# Fitting a minibinder to a methyltransferase domain

A phenylalanine on one of the target's helices lies amid the binding site, offering its ring to helices 1 and 3 of a 90-residue minibinder. The target is a methyltransferase domain-containing protein from Bacillales, possibly just one domain of it. All structures and outcomes here are computed predictions, not laboratory measurements.

Target sequence: MENNKSINELLRIVDGIEGWLDFSEQFALLHLPALVDHLYGDIVEIGSYKGKSTIALGFGSSLMSTKKRPIYAIDPFIPDNEFYHGNYFDIFWDNIKNHGLEDNVIPIKKYSTEAYGDCPKSIVALFIDGNHEYSSVKHDIIHYAPRVVKGGLIAFHDYGHHDNPGVAQAIHEVCTNEDYEYFGLYDSLLIIRKL

Starting binder: MKSRFDRKGNEDFNKLNKELFKLIRAIVKGDDDNPEDLEKFLDLLAKFVKQFKDDGSAIDFLAFFYRFLKDLDLWDKAKSVFFDDEDFKR

Backbone model:
């Protein structure tokens, strides 16, 4: 991809992709890779769906960050609930390719419960946006947050959302103030920093 | 309703945050044609900086706006609004 697009153009592109992100969440995800440029490790997303957040992270990494890290996108890409219909990997990958990110995104087509061995060993930015049930969010934190390096960032979708109270419950239970500090809250996207 | 990650004045922070991003979206969608939205955005950002400047996390939050402001060619104007003393310039 040629790197002459303004941040406004990138935000317009991301905002136009089908998906469940408020504009402030899109803005935050776009900036996230550059905020961890001083660290060594990889960027991991759990829950990619049709690629809206993946493209936000991908643009941030390839066009705003100096490290230009790939985005490891963990999603089984198969319908397993009432909100996901059909095999959406083709839609996801078409979105990635249509925005020139096919060399910057590494899909891991597995449930997060099965992807631990395929996931990078050191993570500078982790986006948890898979299943929003308490036990699923807790699992993703327990198994993936230990790989986040000191100073790294963890972003959670649907924090404090009334339809998904399990997200906040899991975070409050396992992410103590001794190990994490608040970074920001952008609509329902909570970002914390590992101490 | 309070979270262990909430901060004192969290409701004020959340309200200002929502207003800021409404303006950012309007600016992005309008191709920066509306000078009133740009002026409102800078005014709200200055209010945010003044209210939360002693919060380390707020400084990291402002890093988002530096790149956005640079891309809009507004950085020099924002510096005069946020940092009217050379001791606070980056």
């Amino acid at each position: 991809m040629e790197n002459n697009k303004s941040i406004n153009e990138l935000l317009r592109i991301v905002d136009g992709i089908e998906g469940w992100l408020d504009f402030s969440e899109q803005f935050a995800l776009l900036h996230l890779p550059a905020l961890v440029d001083h660290l060594y490790g990889d960027i991991v997303e759990i829950g990619s769906y049709k690629g809206k957040s993946t493209i936000a992270l991908g643009f941030g990494s390839s066009l705003m960050s100096t490290k230009k890290r790939p985005i490891y996108a963990i999603d089984p890409f198969i319908p397993d609930n009432e909100f996901y219909h059909g095999n959406y990997f083709d839609i996801f990958w078409d979105n990635i390719k249509n925005h020139g990110l096919e060399d910057n995104v590494i899909p891991i087509k597995k449930y997060s419960t099965e992807a631990y061995g395929d996931c990078p060993k050191s993570i500078v930015a982790l986006f948890i946006d898979g299943n929003h049930e308490y036990s699923s969010v807790k699992h993703d934190i327990i198994h993936y947050a230990p790989r986040v390096v000191k100073g790294g960032l963890i972003a959670f979708h649907d924090y404090g959302h009334h339809d998904n109270p399990g997200v906040a419950q899991a975070i409050h239970e396992v992410c103590t103030n001794e190990d994490y500090e608040y970074f920001g809250l952008y609509d329902s996207l909570l970002i914390i920093r590992k101490l | 309703m309070k979270s262990r990650f909430d901060r004192k004045g969290n409701e004020d922070f959340n309200k200002l945050n929502k207003e800021l991003f409404k303006l950012i979206r309007a600016i992005v969608k309008g191709d920066d044609d509306n000078p009133e939205d740009l002026e409102k955005f800078l005014d709200l950002l200055a209010k945010f900086v003044k209210q939360f400047k002693d919060d380390g996390s707020a400084i990291d939050f402002l890093a988002f706006f530096y790149r956005f402001l640079k891309d809009l060619d507004l950085w020099d104007k924002a510096k005069s609004v946020f940092f009217d003393d050379e001791d606070f310039k980056r």

That central ring is Phe27. Every replacement is made in the binder, and each step is compared with the working design, the best one so far.

## Step 1

Q: What does Phe68→Ile do in helix 3?

A: The modelled interaction gets weaker, and the replacement is dropped. Binder Phe68 rests against target Phe27, whereas the variant has no reliable placement. A shorter, branched side chain probably cannot reproduce that ring-to-ring contact.

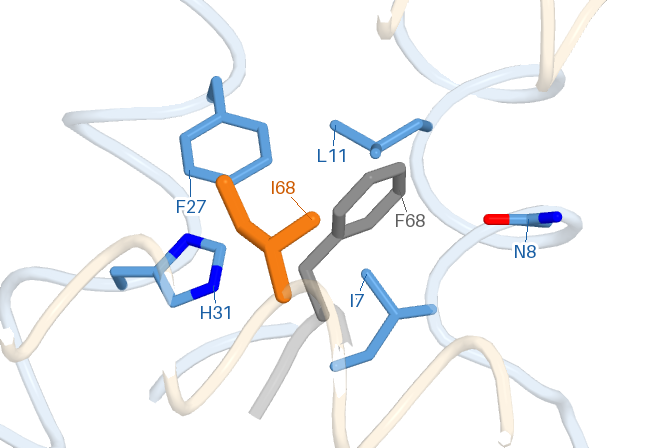
Phe68→Ile near target Ile7 and Phe27, with the old side chain gray, the new one orange and target residues blue. Throughout, dashed lines are the polar contacts of just the one model drawn; the text counts only contacts that most of the models share.

## Step 2

Q: What follows from Lys18→His in helix 1?

A: The modelled interaction is essentially unchanged, so lysine stays. Neither side chain holds a steady contact with the target.

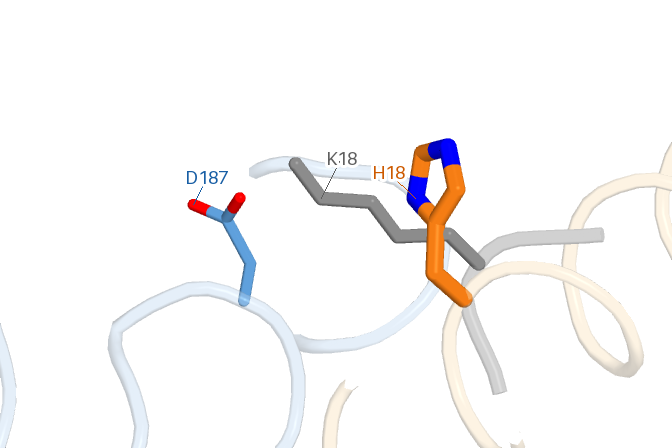
Lys18→His near target Asp187.

## Step 3

Q: How do Arg7→Tyr, Asp32→His and Phe64→Tyr fare together?

A: They weaken the modelled interaction and are discarded. Binder Arg7 lies on target Tyr182, Asp32 has no steady partner, and Phe64 fills a largely nonpolar patch around target Phe27, Ala28 and Leu35. A hydroxyl may fit that patch poorly, but without a dependable pose the cause stays open.

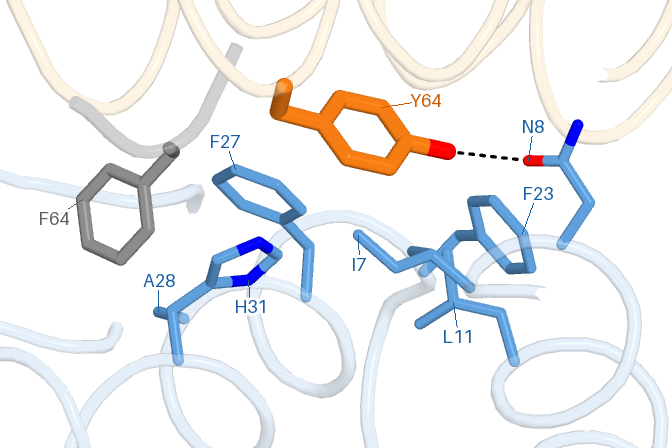
Phe64→Tyr near target Phe27, Ala28 and His31.

## Step 4

Q: What comes of Phe21→Arg, Asp60→Asn, Phe61→Asp and Phe68→Tyr?

A: The modelled interaction weakens, and none is kept. The variant cannot be placed with confidence. Binder Phe21 normally nestles among target Phe23, Ser24, Phe27 and Tyr186, where a charge is plausibly costly. The salt bridge from Asp60 to target Arg193 and the ring contacts of Phe61 and Phe68 are also at stake, so blame cannot be assigned.

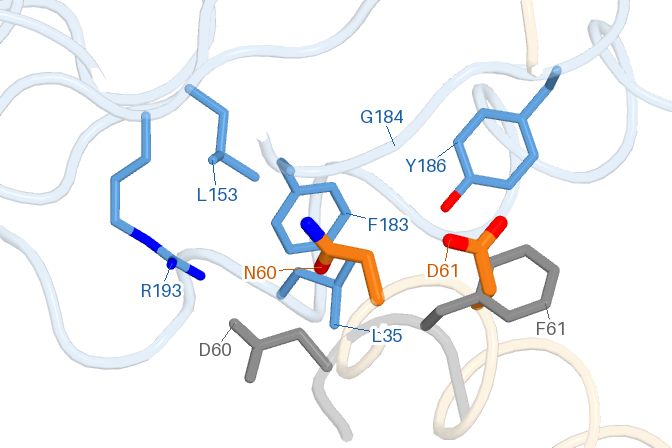
Asp60→Asn and Phe61→Asp near target Phe183, Tyr186 and Arg193.

## Step 5

Q: What is the effect of Met1→His, Arg4→Met and Ile24→Ala?

A: The modelled interaction gets stronger, and this becomes the working design. Binder Arg4 only grazes the target, but Met4 settles against target Cys175, Asn177, Tyr180, Glu181 and Tyr182, its backbone hydrogen-bonding to Asn177. Ala24 keeps target Phe23 but loses Phe27, and position 1 has no steady contact either way. The flexible, nonpolar methionine is the likeliest contributor, though it is not tested alone.

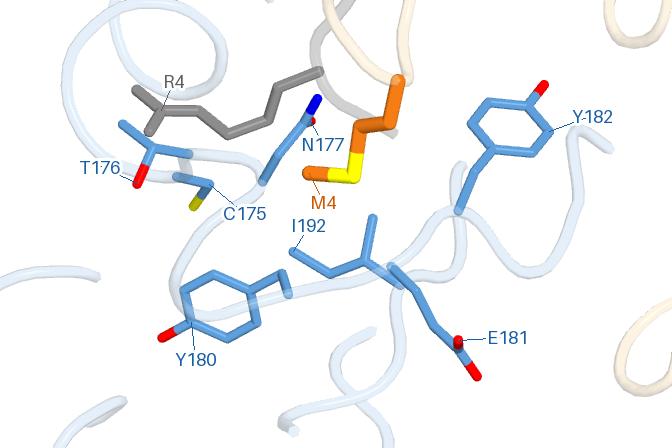
Arg4→Met near target Cys175, Tyr180 and Tyr182.

## Step 6

Q: What happens with Arg25→Lys, Ser57→Gly, Phe64→Leu and Phe68→Tyr?

A: The modelled interaction holds about level, and the working design stands. Binder Lys25 lies on target Phe23 as arginine does, while Gly57 gives up a hydrogen bond to target Glu181. Leu64 trades target Ala34 and Leu35 for Phe27 and Tyr186, and Tyr68 adds target Ile7. Gains and losses may cancel.

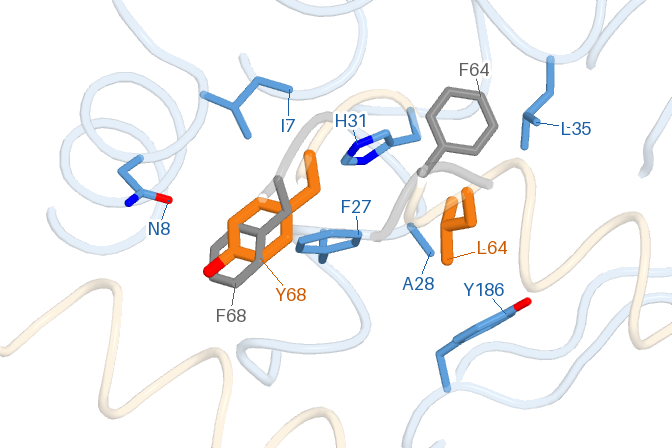
Phe64→Leu and Phe68→Tyr near target Ile7, Phe27 and His31.

## Step 7

Q: Where do Phe5→Lys, Phe13→Ile, Val28→Ala and Phe64→Leu lead?

A: To a weaker modelled interaction, so all are dropped. No trustworthy pose emerges. Lysine brings a charge where binder Phe5 meets target Ile171, His172, Tyr182 and Leu190. The other replacements shrink side chains touching target Tyr186, Phe23 and His31, respectively. Leu64 is tolerated in step 6, which points toward the other three.

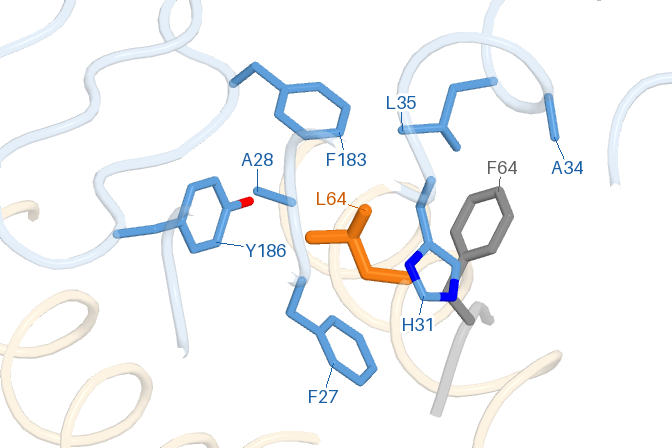
Phe64→Leu near target His31, Ala34 and Leu35.

## Step 8

Q: What results from Phe5→Leu, Ala24→Phe, Lys29→Pro and Phe64→Met?

A: Again the modelled interaction weakens, and the working design is retained. With no reliable pose, explanations are tentative. Binder positions 5 and 64 lose rings that lie against the target, Phe24 may crowd target Phe23, and proline could distort the end of helix 1.

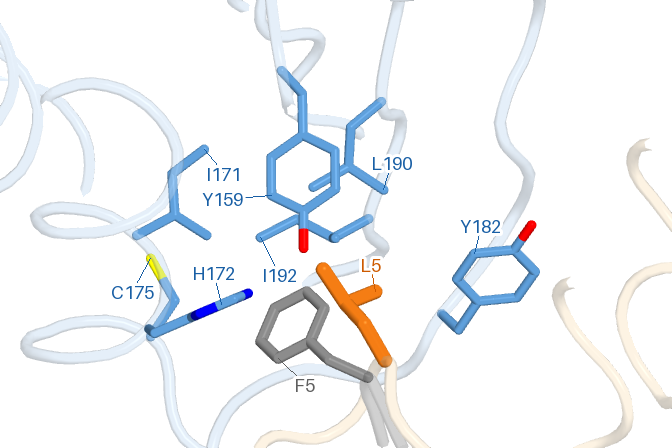
Phe5→Leu near target Ile171, His172 and Leu190.

## Step 9

Q: How does the binder respond to Asp60→Gly, Phe61→Asp, Ala63→Glu and Phe64→Leu?

A: Its modelled interaction gets stronger, and all four carry forward. Position 60 exchanges a salt bridge to target Arg193 for a backbone-to-backbone hydrogen bond with target Phe183, perhaps because glycine permits a closer approach. Asp61 gives up broad ring packing but hydrogen-bonds to target Tyr186. Leu64 now covers target Phe27, Ala28 and Tyr186, all previously touched by Phe61, and Glu63 reaches target Leu35. Asp61 and Leu64 each appear in earlier weaker variants, so their value likely depends on context.

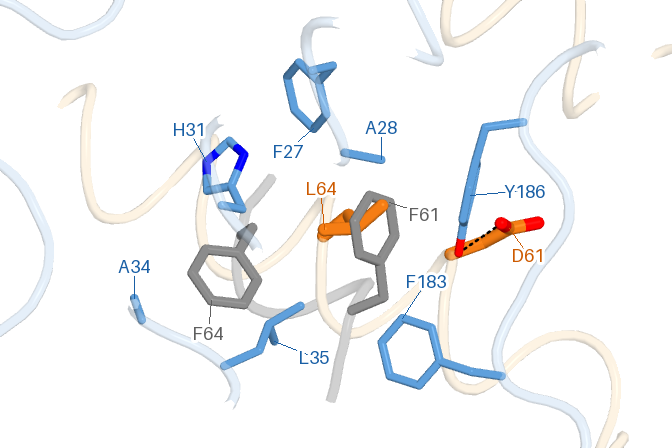
Phe64→Leu and Phe61→Asp near target Phe27, Ala28 and Tyr186.

## Step 10

Q: What does Asp31→Ser do in the loop after helix 1?

A: It leaves the modelled interaction about the same and is not adopted. Binder Asp31 merely brushes target Arg12, and serine has no steady contact, so little seems to be lost.

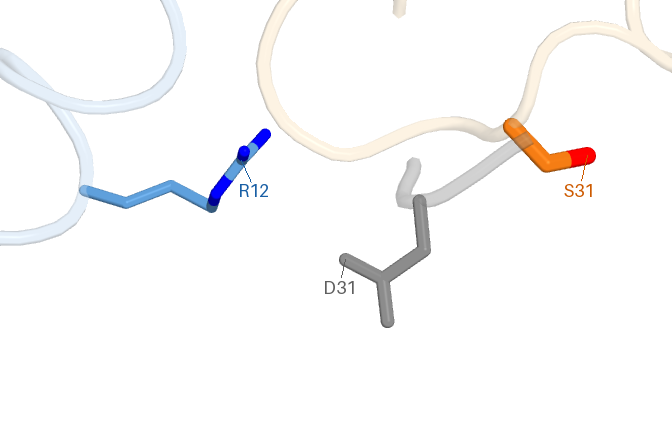
Asp31→Ser near target Arg12.

## Step 11

Q: What follows from Lys2→Arg, Met4→Leu and Phe21→Val?

A: The modelled interaction becomes far weaker, and the set is rejected. Binder Val21 still touches target Phe23 and Phe27 but no longer reaches Ser24 or Tyr186. Leu4 keeps most of methionine's contacts. Position 2 loses its backbone hydrogen bond to target Asn177 and moves onto Tyr182, which binder Arg7 leaves. Both the smaller residue at 21 and the rearranged loop could be responsible.

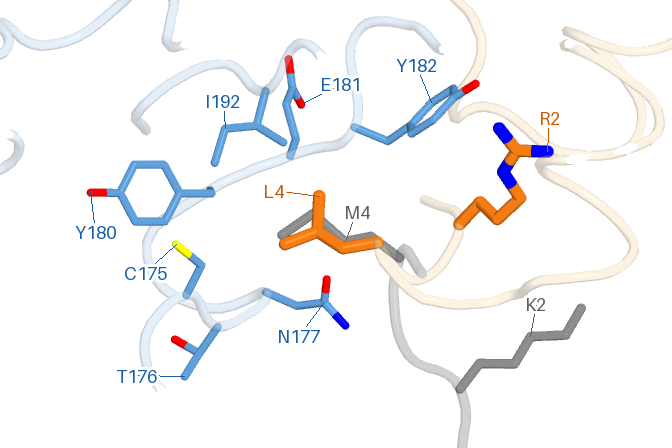
Met4→Leu and Lys2→Arg near target Asn177, Tyr180 and Tyr182.

## Step 12

Q: What is the effect of Ser57→Glu in helix 3?

A: A stronger modelled interaction results, and Glu57 joins the working design. Serine rests on target Tyr182 while glutamate scarcely reaches it, so the contacts do not explain the gain.

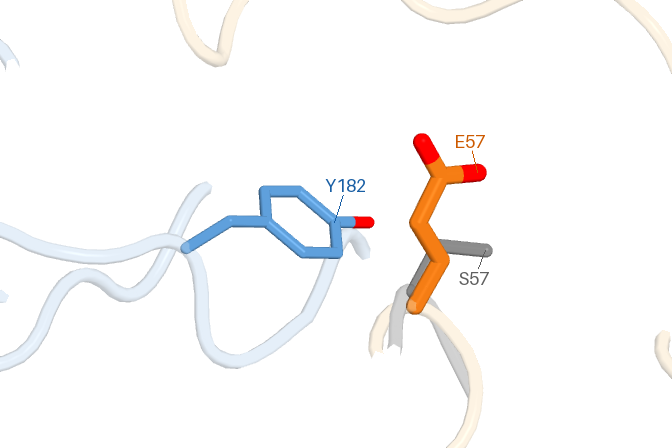
Ser57→Glu near target Tyr182.

## Step 13

Q: How does Ser3→Asn fare in the N-terminal loop?

A: The modelled interaction hardly moves, and serine remains. Both small polar residues only skim target Asn177. Binder Phe5 picks up target Cys175, without evident benefit.

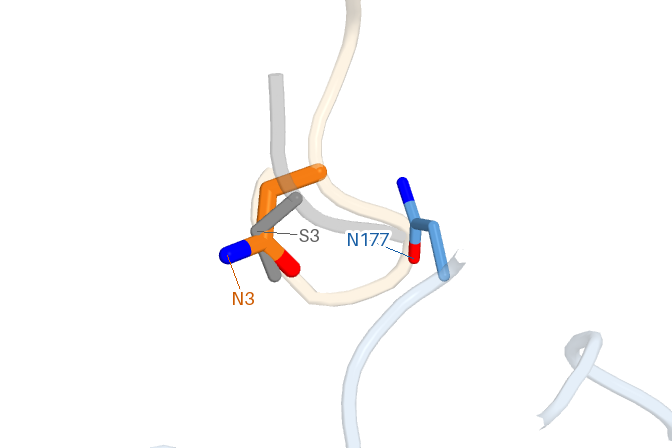
Ser3→Asn near target Asn177.

## Step 14

Q: What does Phe68→Tyr do on its own?

A: It strengthens the modelled interaction and is kept. The ring stays against target Ile7 and Phe27 and now also packs against and hydrogen-bonds to target Asn8. Binder Phe65 gains Phe27 too, while Asp71 loses a hydrogen bond to target His31. The hydroxyl probably helps by reaching a polar neighbour, a benefit that other replacements or a different pose may mask in steps 4 and 6.

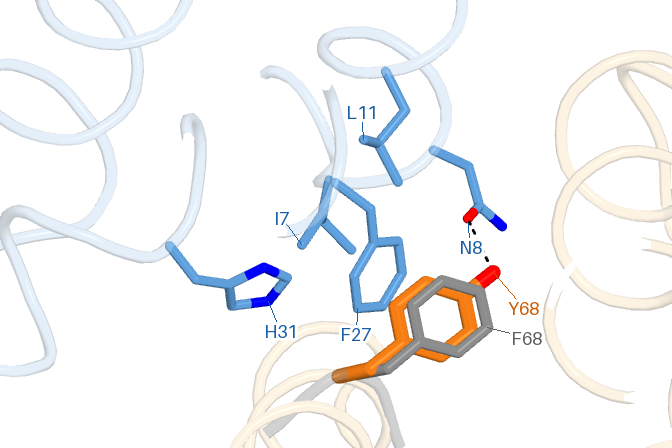
Phe68→Tyr near target Ile7, Asn8 and Phe27.

## Step 15

Q: What comes of Lys2→Ile, Asn17→Lys and Arg25→Lys?

A: The modelled interaction shows no real change, and none is adopted. Binder Lys17 gains a hydrogen bond to the backbone of target Leu185 and lies against Tyr186. That may offset losses elsewhere: position 2's backbone bond to target Asn177, and the salt bridges from binder Arg25 and Asp31 to target Asp15 and Arg12.

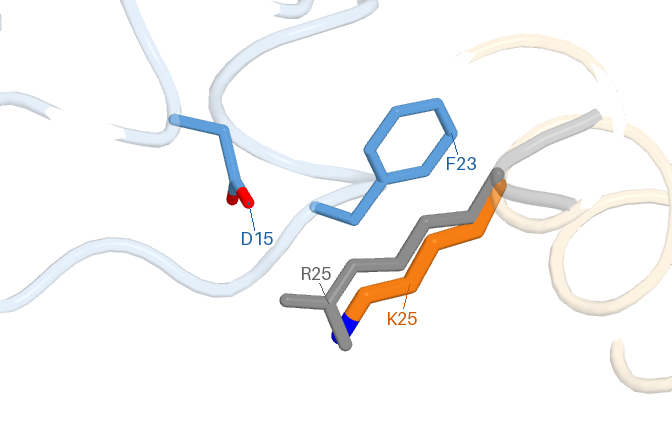
Arg25→Lys near target Asp15 and Phe23.

## What this target wants

The best design comes from step 14 and combines the replacements of steps 5, 9, 12 and 14. Its modelled interaction is far stronger than the starting binder's, and its interface is confidently predicted.

Final binder: HKSMFDRKGNEDFNKLNKELFKLARAIVKGDDDNPEDLEKFLDLLAKFVKQFKDDGEAIGDLELFYRYLKDLDLWDKAKSVFFDDEDFKR

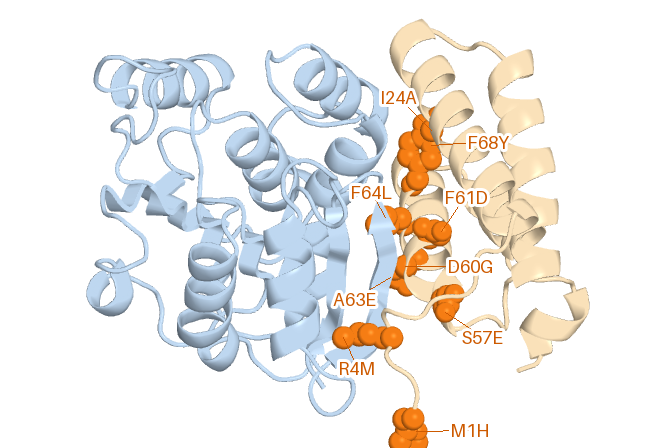
The final complex, with the target pale blue, the binder pale orange and side chains that differ from the start as orange spheres.

The predictions favor nonpolar cover around target Phe23, Phe27 and Tyr186, supplied by binder Phe21, Leu64, Phe65 and Val28, with a small Ala24 alongside. Position 68 does best with tyrosine, offering a ring for target Phe27 and a hydroxyl for Asn8. In the N-terminal loop, nonpolar Met4 suits the target's Tyr180–Tyr182 strand, and aromatic Phe5 suits Ile171 and His172.

Binder Gly60 and Asp61 add hydrogen bonds to target Phe183 and Tyr186, favored as a group with Glu63 and Leu64. Glu57 helps for no visible reason, while the peripheral salt bridges appear negotiable.

The predictions argue against isoleucine at binder position 68. They also discourage shrinking or charging Phe5 and Phe21, and placing a bulky ring at 24, although those replacements are only tested alongside others.